Biochemist: The target is CoA pyrophosphatase from Nitrososphaerota: MEVDFIRDSLACPLDPVLDEPGWRPAAVLLLICGRIPHVIMTEKPQHMRVHAGEISFPGGKPESVDADLCETALREAREEIGYGADRRSVVGQLGAVHTMNSRFTILPFVAVQERIPSMRANAEVDAILCIPLEPLLKTLAADTRRGKGMFTLQYMNKTIWGASARILEQVSSRLAGHRAGMR

The starting binder is a nanobody, numbered sequentially along its chain: EVQLVESGGGVVQPGGSLRLSCAASGFTSKYSIDYWYRQAAGIERELIAAIQSGVPEYYVDSVKGRFTISRDNSENTMYLQMNSLRAEDTGLYYCARVLLGRGGGPVDGEEIWGQGTLVTVSS

Co-folded model of the target and the binder:
């Protein structure tokens, strides 16, 4: 699986706004990088009360300086992992995911590049994970314990679940659909 | 500066075995991900196996049960044991390494590739 195939599969026009009364907006950045395609994820510190050790994407809530949620994703990636790309690096977005416990609507934005960038974690990130994309997606499974439409993936004896797994399922679906369309 | 050099390629009959080696020079870190890729003529490079400490090894479906990736305790050399070889396994085999920084992220964003070793499976 090559980076150009991934870029073409995930490219789409941006619609970087959310208007859902009763839900808190958030944005994340899916950075897929390297000639060996990797997805960049973060691990939260083990001593956090709510998200201890959780594997997720760089991201967060919009701030008044953000022109839209795409800018939120880029600002959060710069702050959390030192990834300083501009908006032109964003090739598309995925479908929003809802978190029932915290009532967020998370809009994922996709950046794809051939080189793995230099990165540095801030205090909110215990580890930056550079995960080989194809092996990770092969671990995708239904999460029957959490309900219909929920998924898990496995990395380093850890389970990716919840919103992050639902986002990765969309990546898997887009790649599969694009490959079938190339016949 | 890290360099990767593959060895162990050659000509083998169908059903035969080969063991490929990938030797790393320079600084070696236990925080690395190591890969084998192969490239048949006229086809794009295919990831066939990956190894990282504390993680189950990855194999593409076409080689599962036939190939085994491993590396030594110092992580200076990794191996690909190839058994039950088939004609479709013919190609140029590359090793690659991504150096991970402390905390699991890449330091300086480097992918390191070997030059490749040729495997030919023919009667």
């Amino acid at each position: 699986m090559e980076v150009d195939f991934i870029r073409d599969s995930l490219a789409c026009p941006l619609d970087p706004v959310l208007d859902e009364p009763g839900w808190r907006p958030a944005a994340v950045l899916l950075l897929i990088c390297g000639r060996i395609p990797h997805v960049i994820m973060t691990e939260k510190p083990q001593h956090m009360r709510v998200h201890a050790g959780e594997i997720s994407f760089p991201g967060g809530k919009p701030e008044s300086v953000d022109a839209d949620l795409c800018e939120t994703a880029l600002r959060e990636a710069r702050e959390e992992i030192g990834y300083g790309a501009d908006r032109r690096s964003v090739v598309g977005q995925l479908g929003a995911v809802h978190t029932m416990n915290s009532r967020f609507t998370i809009l994922p934005f996709v950046a794809v590049q051939e080189r793995i960038p230099s990165m540095r974690a801030n205090a909110e990130v215990d580890a930056i994970l550079c995960i080989p994309l194809e092996p990770l997606l092969k671990t995708l499974a239904a999460d029957t314990r959490r309900g219909k439409g929920m998924f898990t993936l496995q990395y380093m004896n850890k389970t990716i679940w919840g919103a992050s797994a639902r986002i990765l399922e969309q990546v898997s679906s887009r790649l599969a659909g694009h490959r079938a369309g190339m016949r | 500066e890290v360099q990767l050099v593959e060895s162990g390629g050659g000509v083998v009959q169908p059903g035969g075995s080969l063991r490929l080696s990938c030797a790393a020079s320079g600084f070696t870190s236990k925080y690395s991900i190591d890969y084998w890729y192969r490239q048949a003529a006229g086809i794009e490079r295919e990831l066939i196996a990956a190894i990282q400490s504390g993680v189950p090894e990855y194999y593409v479906d076409s080689v599962k049960g036939r190939f085994t990736i491993s590396r030594d305790n110092s992580e200076n050399t990794m191996y690909l044991q190839m058994n039950s070889l088939r004609a479709e396994d013919t190609g140029l085999y590359y090793c690659a390494r991504v150096l991970l920084g402390r905390g699991g992220g890449p330091v300086d964003g480097e992918e390191i590739w070997g030059q490749g070793t040729l495997v030919t499976v023919s009667s």

Structural biologist: All the structures and outcomes here are computed predictions, and none has been confirmed by experiment.

Biochemist: What does L100W do to the binder in the first trial?

Structural biologist: The modelled interface deteriorates. L100, in CDR3, only grazes the target's C130, and with tryptophan there the binder has no reliable placement. The large indole may need more room than this spot offers.

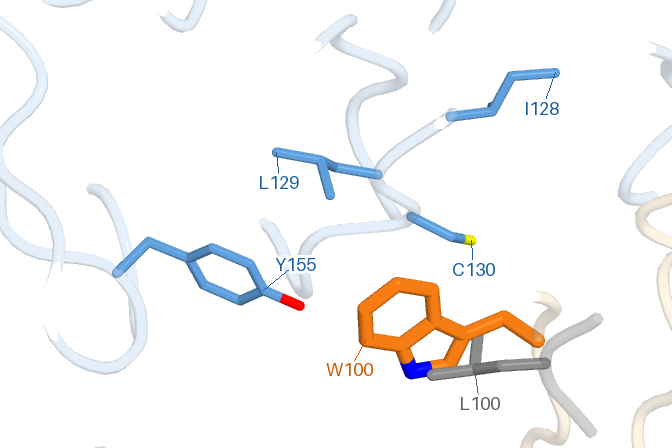
L100W near target I128, C130 and Y155, with the old side chain gray, the new one orange and target residues blue. These views use one predicted model apiece and draw its polar contacts as dashes; the discussion ignores those that don't recur across predictions.

Biochemist: What about E111N, also in CDR3?

Structural biologist: This too makes the modelled interface deteriorate. E111 lies against target G34, R35 and I116 and hydrogen-bonds to the backbone of R35 and I36. The variant's pose is uncertain, but a shorter, neutral asparagine probably makes those bonds less well.

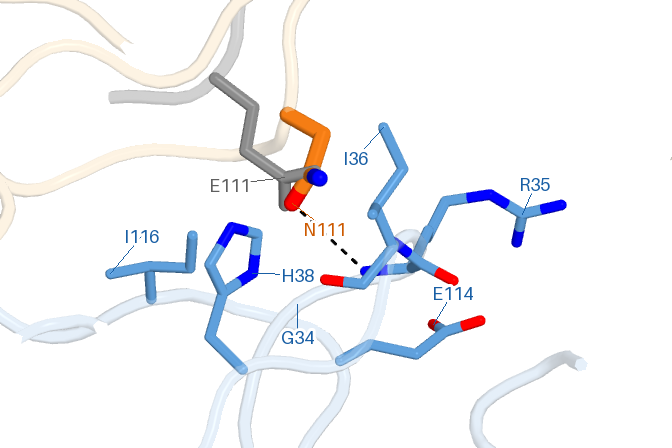
E111N beside target G34, R35, I36 and I116.

Biochemist: And Y35I, in CDR1?

Structural biologist: Again the modelled interface deteriorates. The binder's tyrosine touches target I36 and P132 and hydrogen-bonds to H38. Isoleucine is hydrophobic but has neither ring nor hydroxyl, which may be why no convincing complex emerges. The starting design remains the running best.

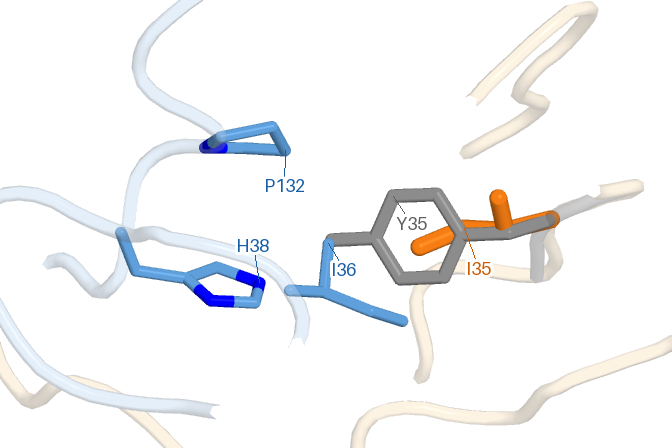
Y35I laid onto the earlier pose, with target I36, H38 and P132.

Biochemist: How does P106L fare in CDR3?

Structural biologist: The modelled interface improves, making this the running best. Proline rests against target I116, M119 and C130, whereas leucine meets R120. Three backbone-to-backbone hydrogen bonds also appear, joining binder G104, G105 and V107 to target I128, A121 and M119, respectively. Removing proline's ring plausibly frees the loop to line up with the target's main chain.

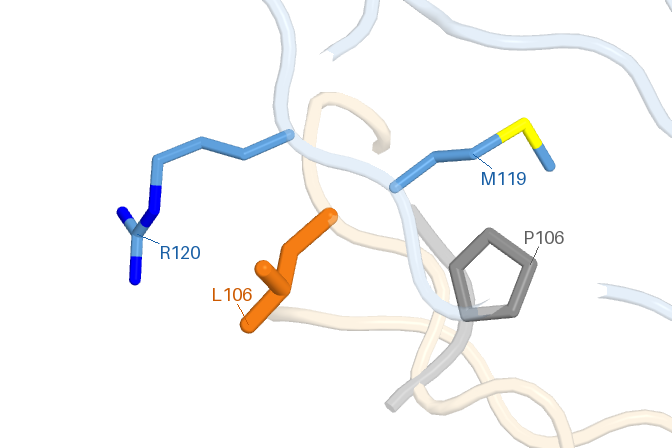
P106L near target M119 and R120, with the old binder laid onto the new pose.

Biochemist: With L106 carried forward, what comes of Q52V/V98L/E111I?

Structural biologist: The modelled interface deteriorates sharply, leaving no dependable pose. In the running best, Q52 in CDR2 brushes target M156, while V98 and E111 in CDR3 both contact target I116. An isoleucine side chain cannot replace glutamate's hydrogen bonds, though any of the three substitutions could contribute.

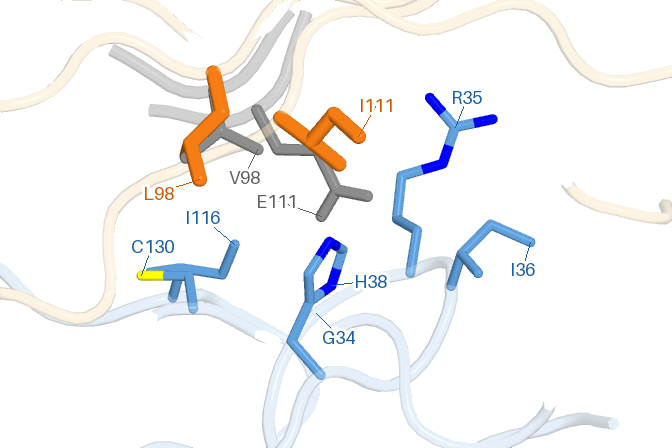
E111I and V98L laid onto the earlier pose, near target R35, I36, H38 and I116.

Biochemist: What happens with Y35K/G104S/L106I?

Structural biologist: There is a large deterioration in the modelled interface. Beforehand, binder Y35 contacts target P132, binder G104 pairs with the backbone of target I128, and binder L106 leans on target R120. The variant cannot be placed with confidence. A charge beside the nonpolar proline or branching close to the loop's backbone might be costly, but the effects are not separated.

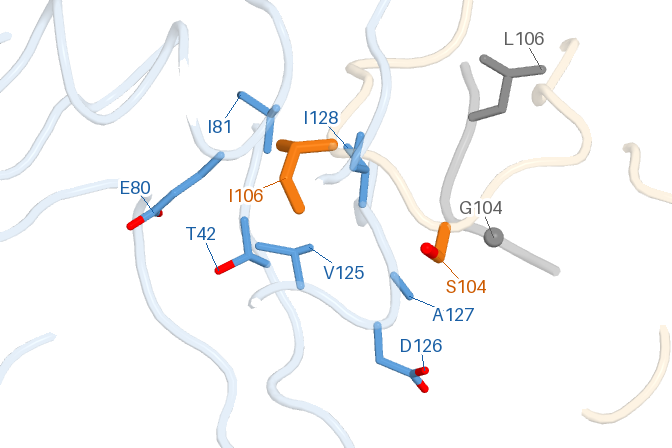
L106I and G104S laid onto the earlier pose, with target V125, D126, A127 and I128.

Biochemist: And Y35H alone?

Structural biologist: The modelled interface deteriorates severely, and the pose becomes uncertain. In this running best, the tyrosine sits against target P132. Histidine keeps a ring but is smaller and more polar. Taken with isoleucine, it suggests that the position prefers tyrosine's size and shape.

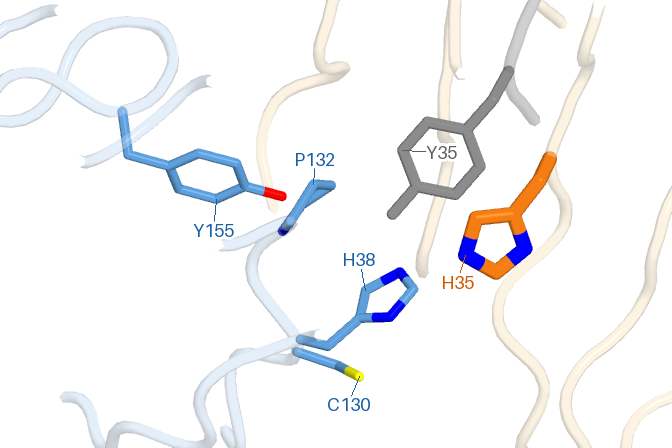
Y35H beside target H38, C130, P132 and Y155.

Biochemist: Over in CDR2, what does Y58R do?

Structural biologist: It makes the modelled interface deteriorate greatly, with no credible placement. Y58 only skims target P135, so its contacts do not explain so large an effect.

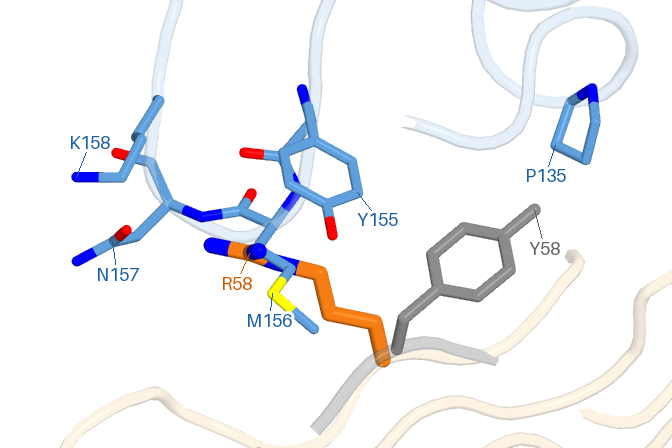
Y58R laid onto the earlier pose, near target P135, M156 and K158.

Biochemist: How about G104I/D108E/G109N, all in CDR3?

Structural biologist: The modelled interface deteriorates steeply. Binder G104 and D108 make backbone hydrogen bonds to target I128 and S118, and binder G109 lightly touches target I116, P117 and S118. The variant has no trustworthy pose. Replacing two glycines may restrict the loop's shape, although no single substitution can be blamed.

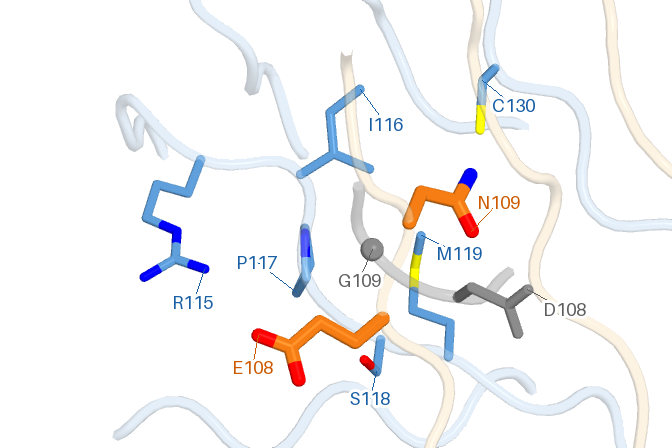
G109N and D108E laid onto the earlier pose, beside target I116, P117 and S118.

Biochemist: What is the result of Y58E/G105I/E111D?

Structural biologist: Here the modelled interface deteriorates heavily, and the binder's position is unresolved. The trial alters the light contact with target P135, the glycine paired with target A121, and the glutamate bonded to target R35 and I36. Isoleucine could distort the loop and aspartate could fall short, but both are inferences.

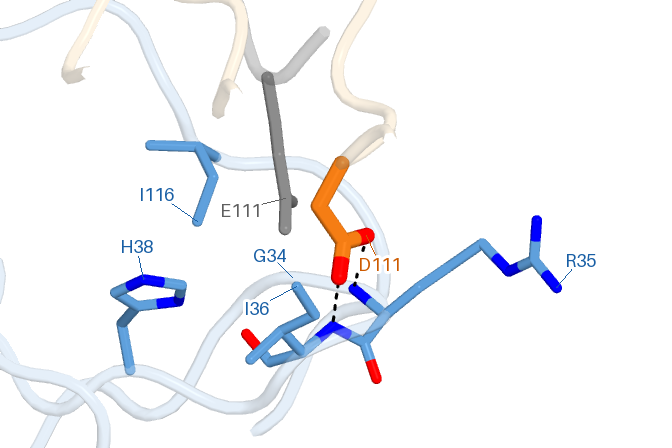
E111D with target G34, R35, I36 and I116.

Biochemist: And V55W/P56S/G104L?

Structural biologist: With these the modelled interface improves, and all three join the running best. In CDR2, V55 contacts target M156, while tryptophan covers both M156 and Y155. Binder P56 grazes that methionine, and serine makes no consistent contact. In CDR3, L104 keeps the backbone bond to target I128 and adds contact with A127. Extra nonpolar contact is a plausible cause, but the credit belongs to the set.

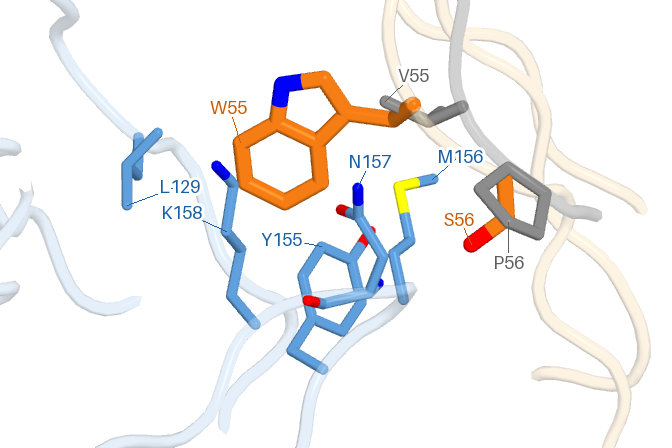
V55W and P56S near target Y155, M156 and N157.

Biochemist: On that background, what does Y58W give?

Structural biologist: A modelled interface that deteriorates. Tryptophan settles against target P135, which tyrosine hardly reaches, but the binder's framework E44 also ends up near the target's E2. Repulsion between those carboxylates might offset the closer fit, so added contact at one position need not help the whole.

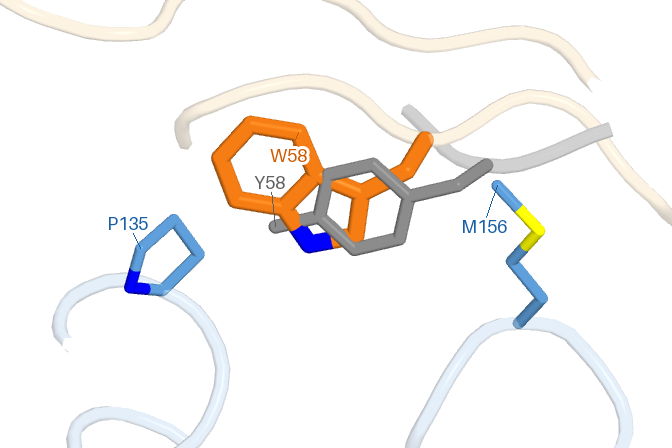
Y58W beside target P135 and M156.

Biochemist: What does E111D do by itself?

Structural biologist: The modelled interface deteriorates drastically. Glutamate hydrogen-bonds to the backbone of target R35 and I36 and lies against R35 and I116, whereas aspartate holds no stable contact. The charge is the same and the side chain is one methylene shorter, which points to reach as the requirement.

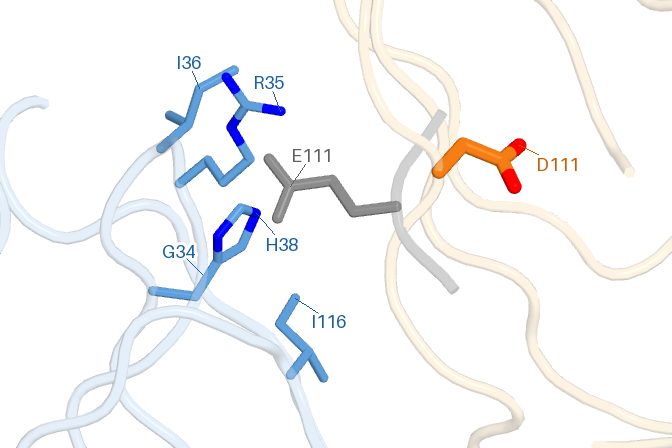
E111D near target R35, I36, H38 and I116.

Biochemist: How does G54D/S56V/V107T turn out?

Structural biologist: The modelled interface deteriorates by a wide margin, with no reliable pose. Binder G54 just brushes target N157, and S56 has no regular partner. Binder V107, however, pairs with the backbone of target M119 and nestles among M119, I128 and C130. Threonine would bring a hydroxyl into that nonpolar patch, a reasonable suspect that this trial does not isolate.

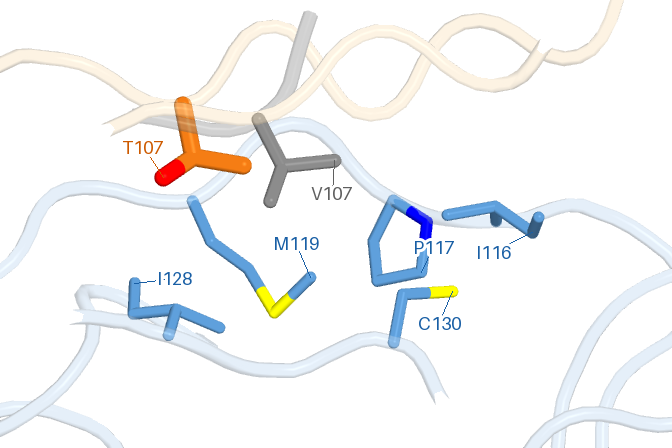
V107T among target M119, I128 and C130.

Biochemist: What about E57L, in CDR2?

Structural biologist: The modelled interface improves, so the running best takes up L57. Glutamate has no lasting contact, while leucine reaches target P132, whose nonpolar ring probably suits it. Binder W55 also shifts its contacts, gaining target N157 and losing Y155.

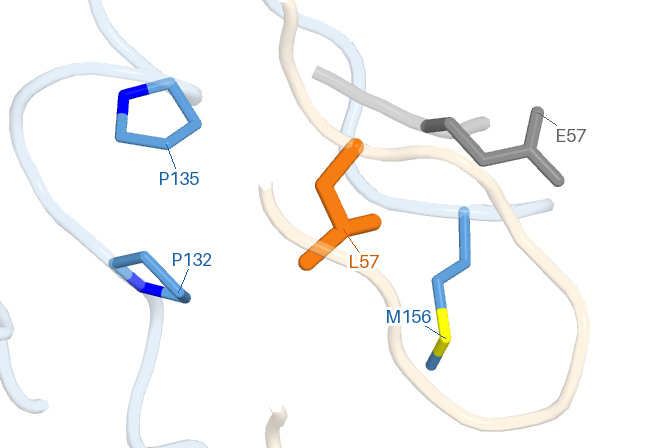
E57L near target P132, P135 and M156, with the old binder laid onto the new pose.

Biochemist: And I33F/Y58R/E111R?

Structural biologist: The modelled interface suffers a major deterioration. I33, in CDR1, contacts target P132. Binder Y58 by now hydrogen-bonds to target E134 and lies against P135 and K138, while binder E111 still holds the backbone of target R35 and I36. The variant has no clear pose. Each arginine could bring positive charge near a basic target residue, and phenylalanine could crowd the proline, but their shares are unknown.

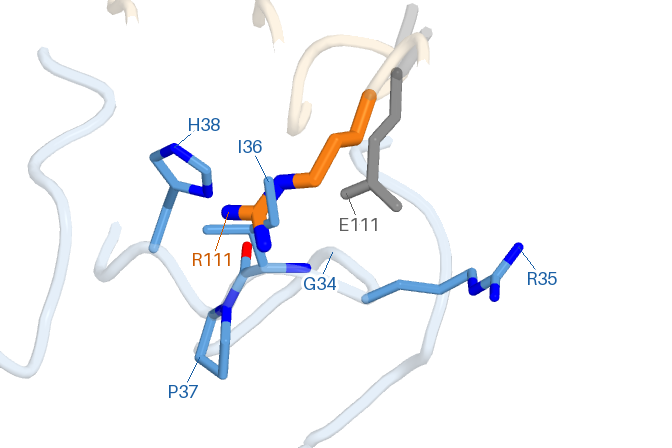
E111R laid onto the earlier pose, beside target G34, R35 and I36.

Biochemist: What follows from L104N?

Structural biologist: The modelled interface is essentially unchanged, and the running best keeps leucine. L104 contacts target A127 and pairs with the backbone of I128. Asparagine only skirts target A121, V125, D126 and A127, and binder L106 loses its contact with target R120. The contacts do not explain why these losses cost so little, but leucine seems dispensable at 104.

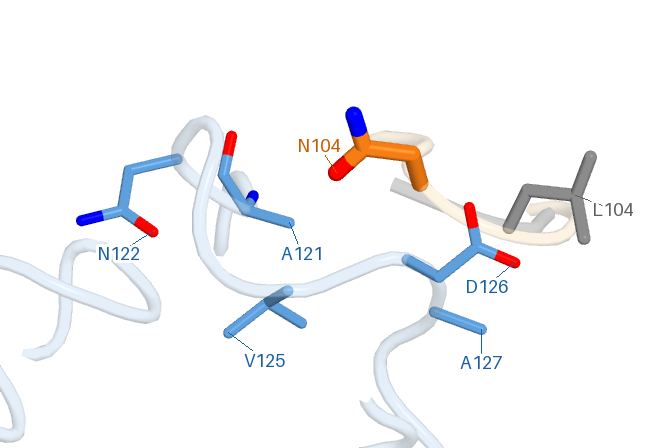
L104N near target A121, V125, D126 and A127.

Biochemist: Which design is best overall?

Structural biologist: The one carrying V55W/P56S/E57L/G104L/P106L. Its modelled interface is confidently predicted and greatly improved over the start: EVQLVESGGGVVQPGGSLRLSCAASGFTSKYSIDYWYRQAAGIERELIAAIQSGWSLYYVDSVKGRFTISRDNSENTMYLQMNSLRAEDTGLYYCARVLLGRGLGLVDGEEIWGQGTLVTVSS

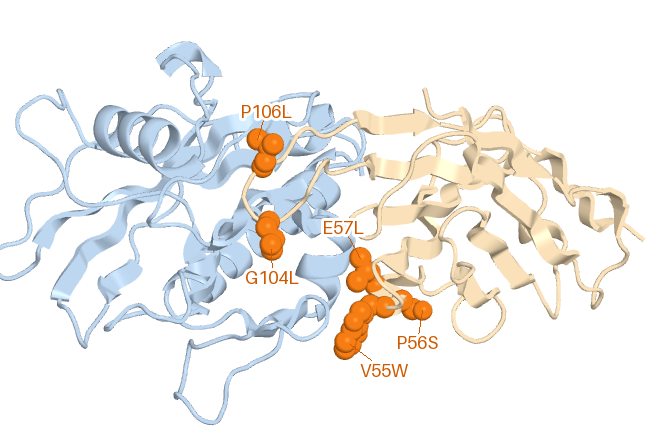
The whole final complex, with the target pale blue, the binder pale orange and side chains that differ from the start as orange spheres.

Biochemist: So what does this target want from a binder?

Structural biologist: The predictions favor a CDR3 whose backbone pairs with target M119, A121 and I128, with leucine preferred to proline at binder position 106. Nonpolar V107 sits among target M119, I128 and C130, while binder position 104 accepts either leucine or asparagine. At binder position 111 they favor glutamate, apparently for its reach to the backbone of target R35 and I36.

They also favor hydrophobic side chains around target P132, supplied by binder I33, Y35 and L57. Tyrosine does best among the residues tried at binder positions 35 and 58, where it offers both a ring and a hydrogen bond, to target H38 and E134 respectively. Binder W55 covers target M156 and N157, though its benefit is seen only in combination.

On these predictions, the things to avoid in the binder are shortening E111, replacing either of those tyrosines and putting tryptophan at 100. Changes to G105, V107 and G109 also merit caution, although that evidence comes only from combined substitutions.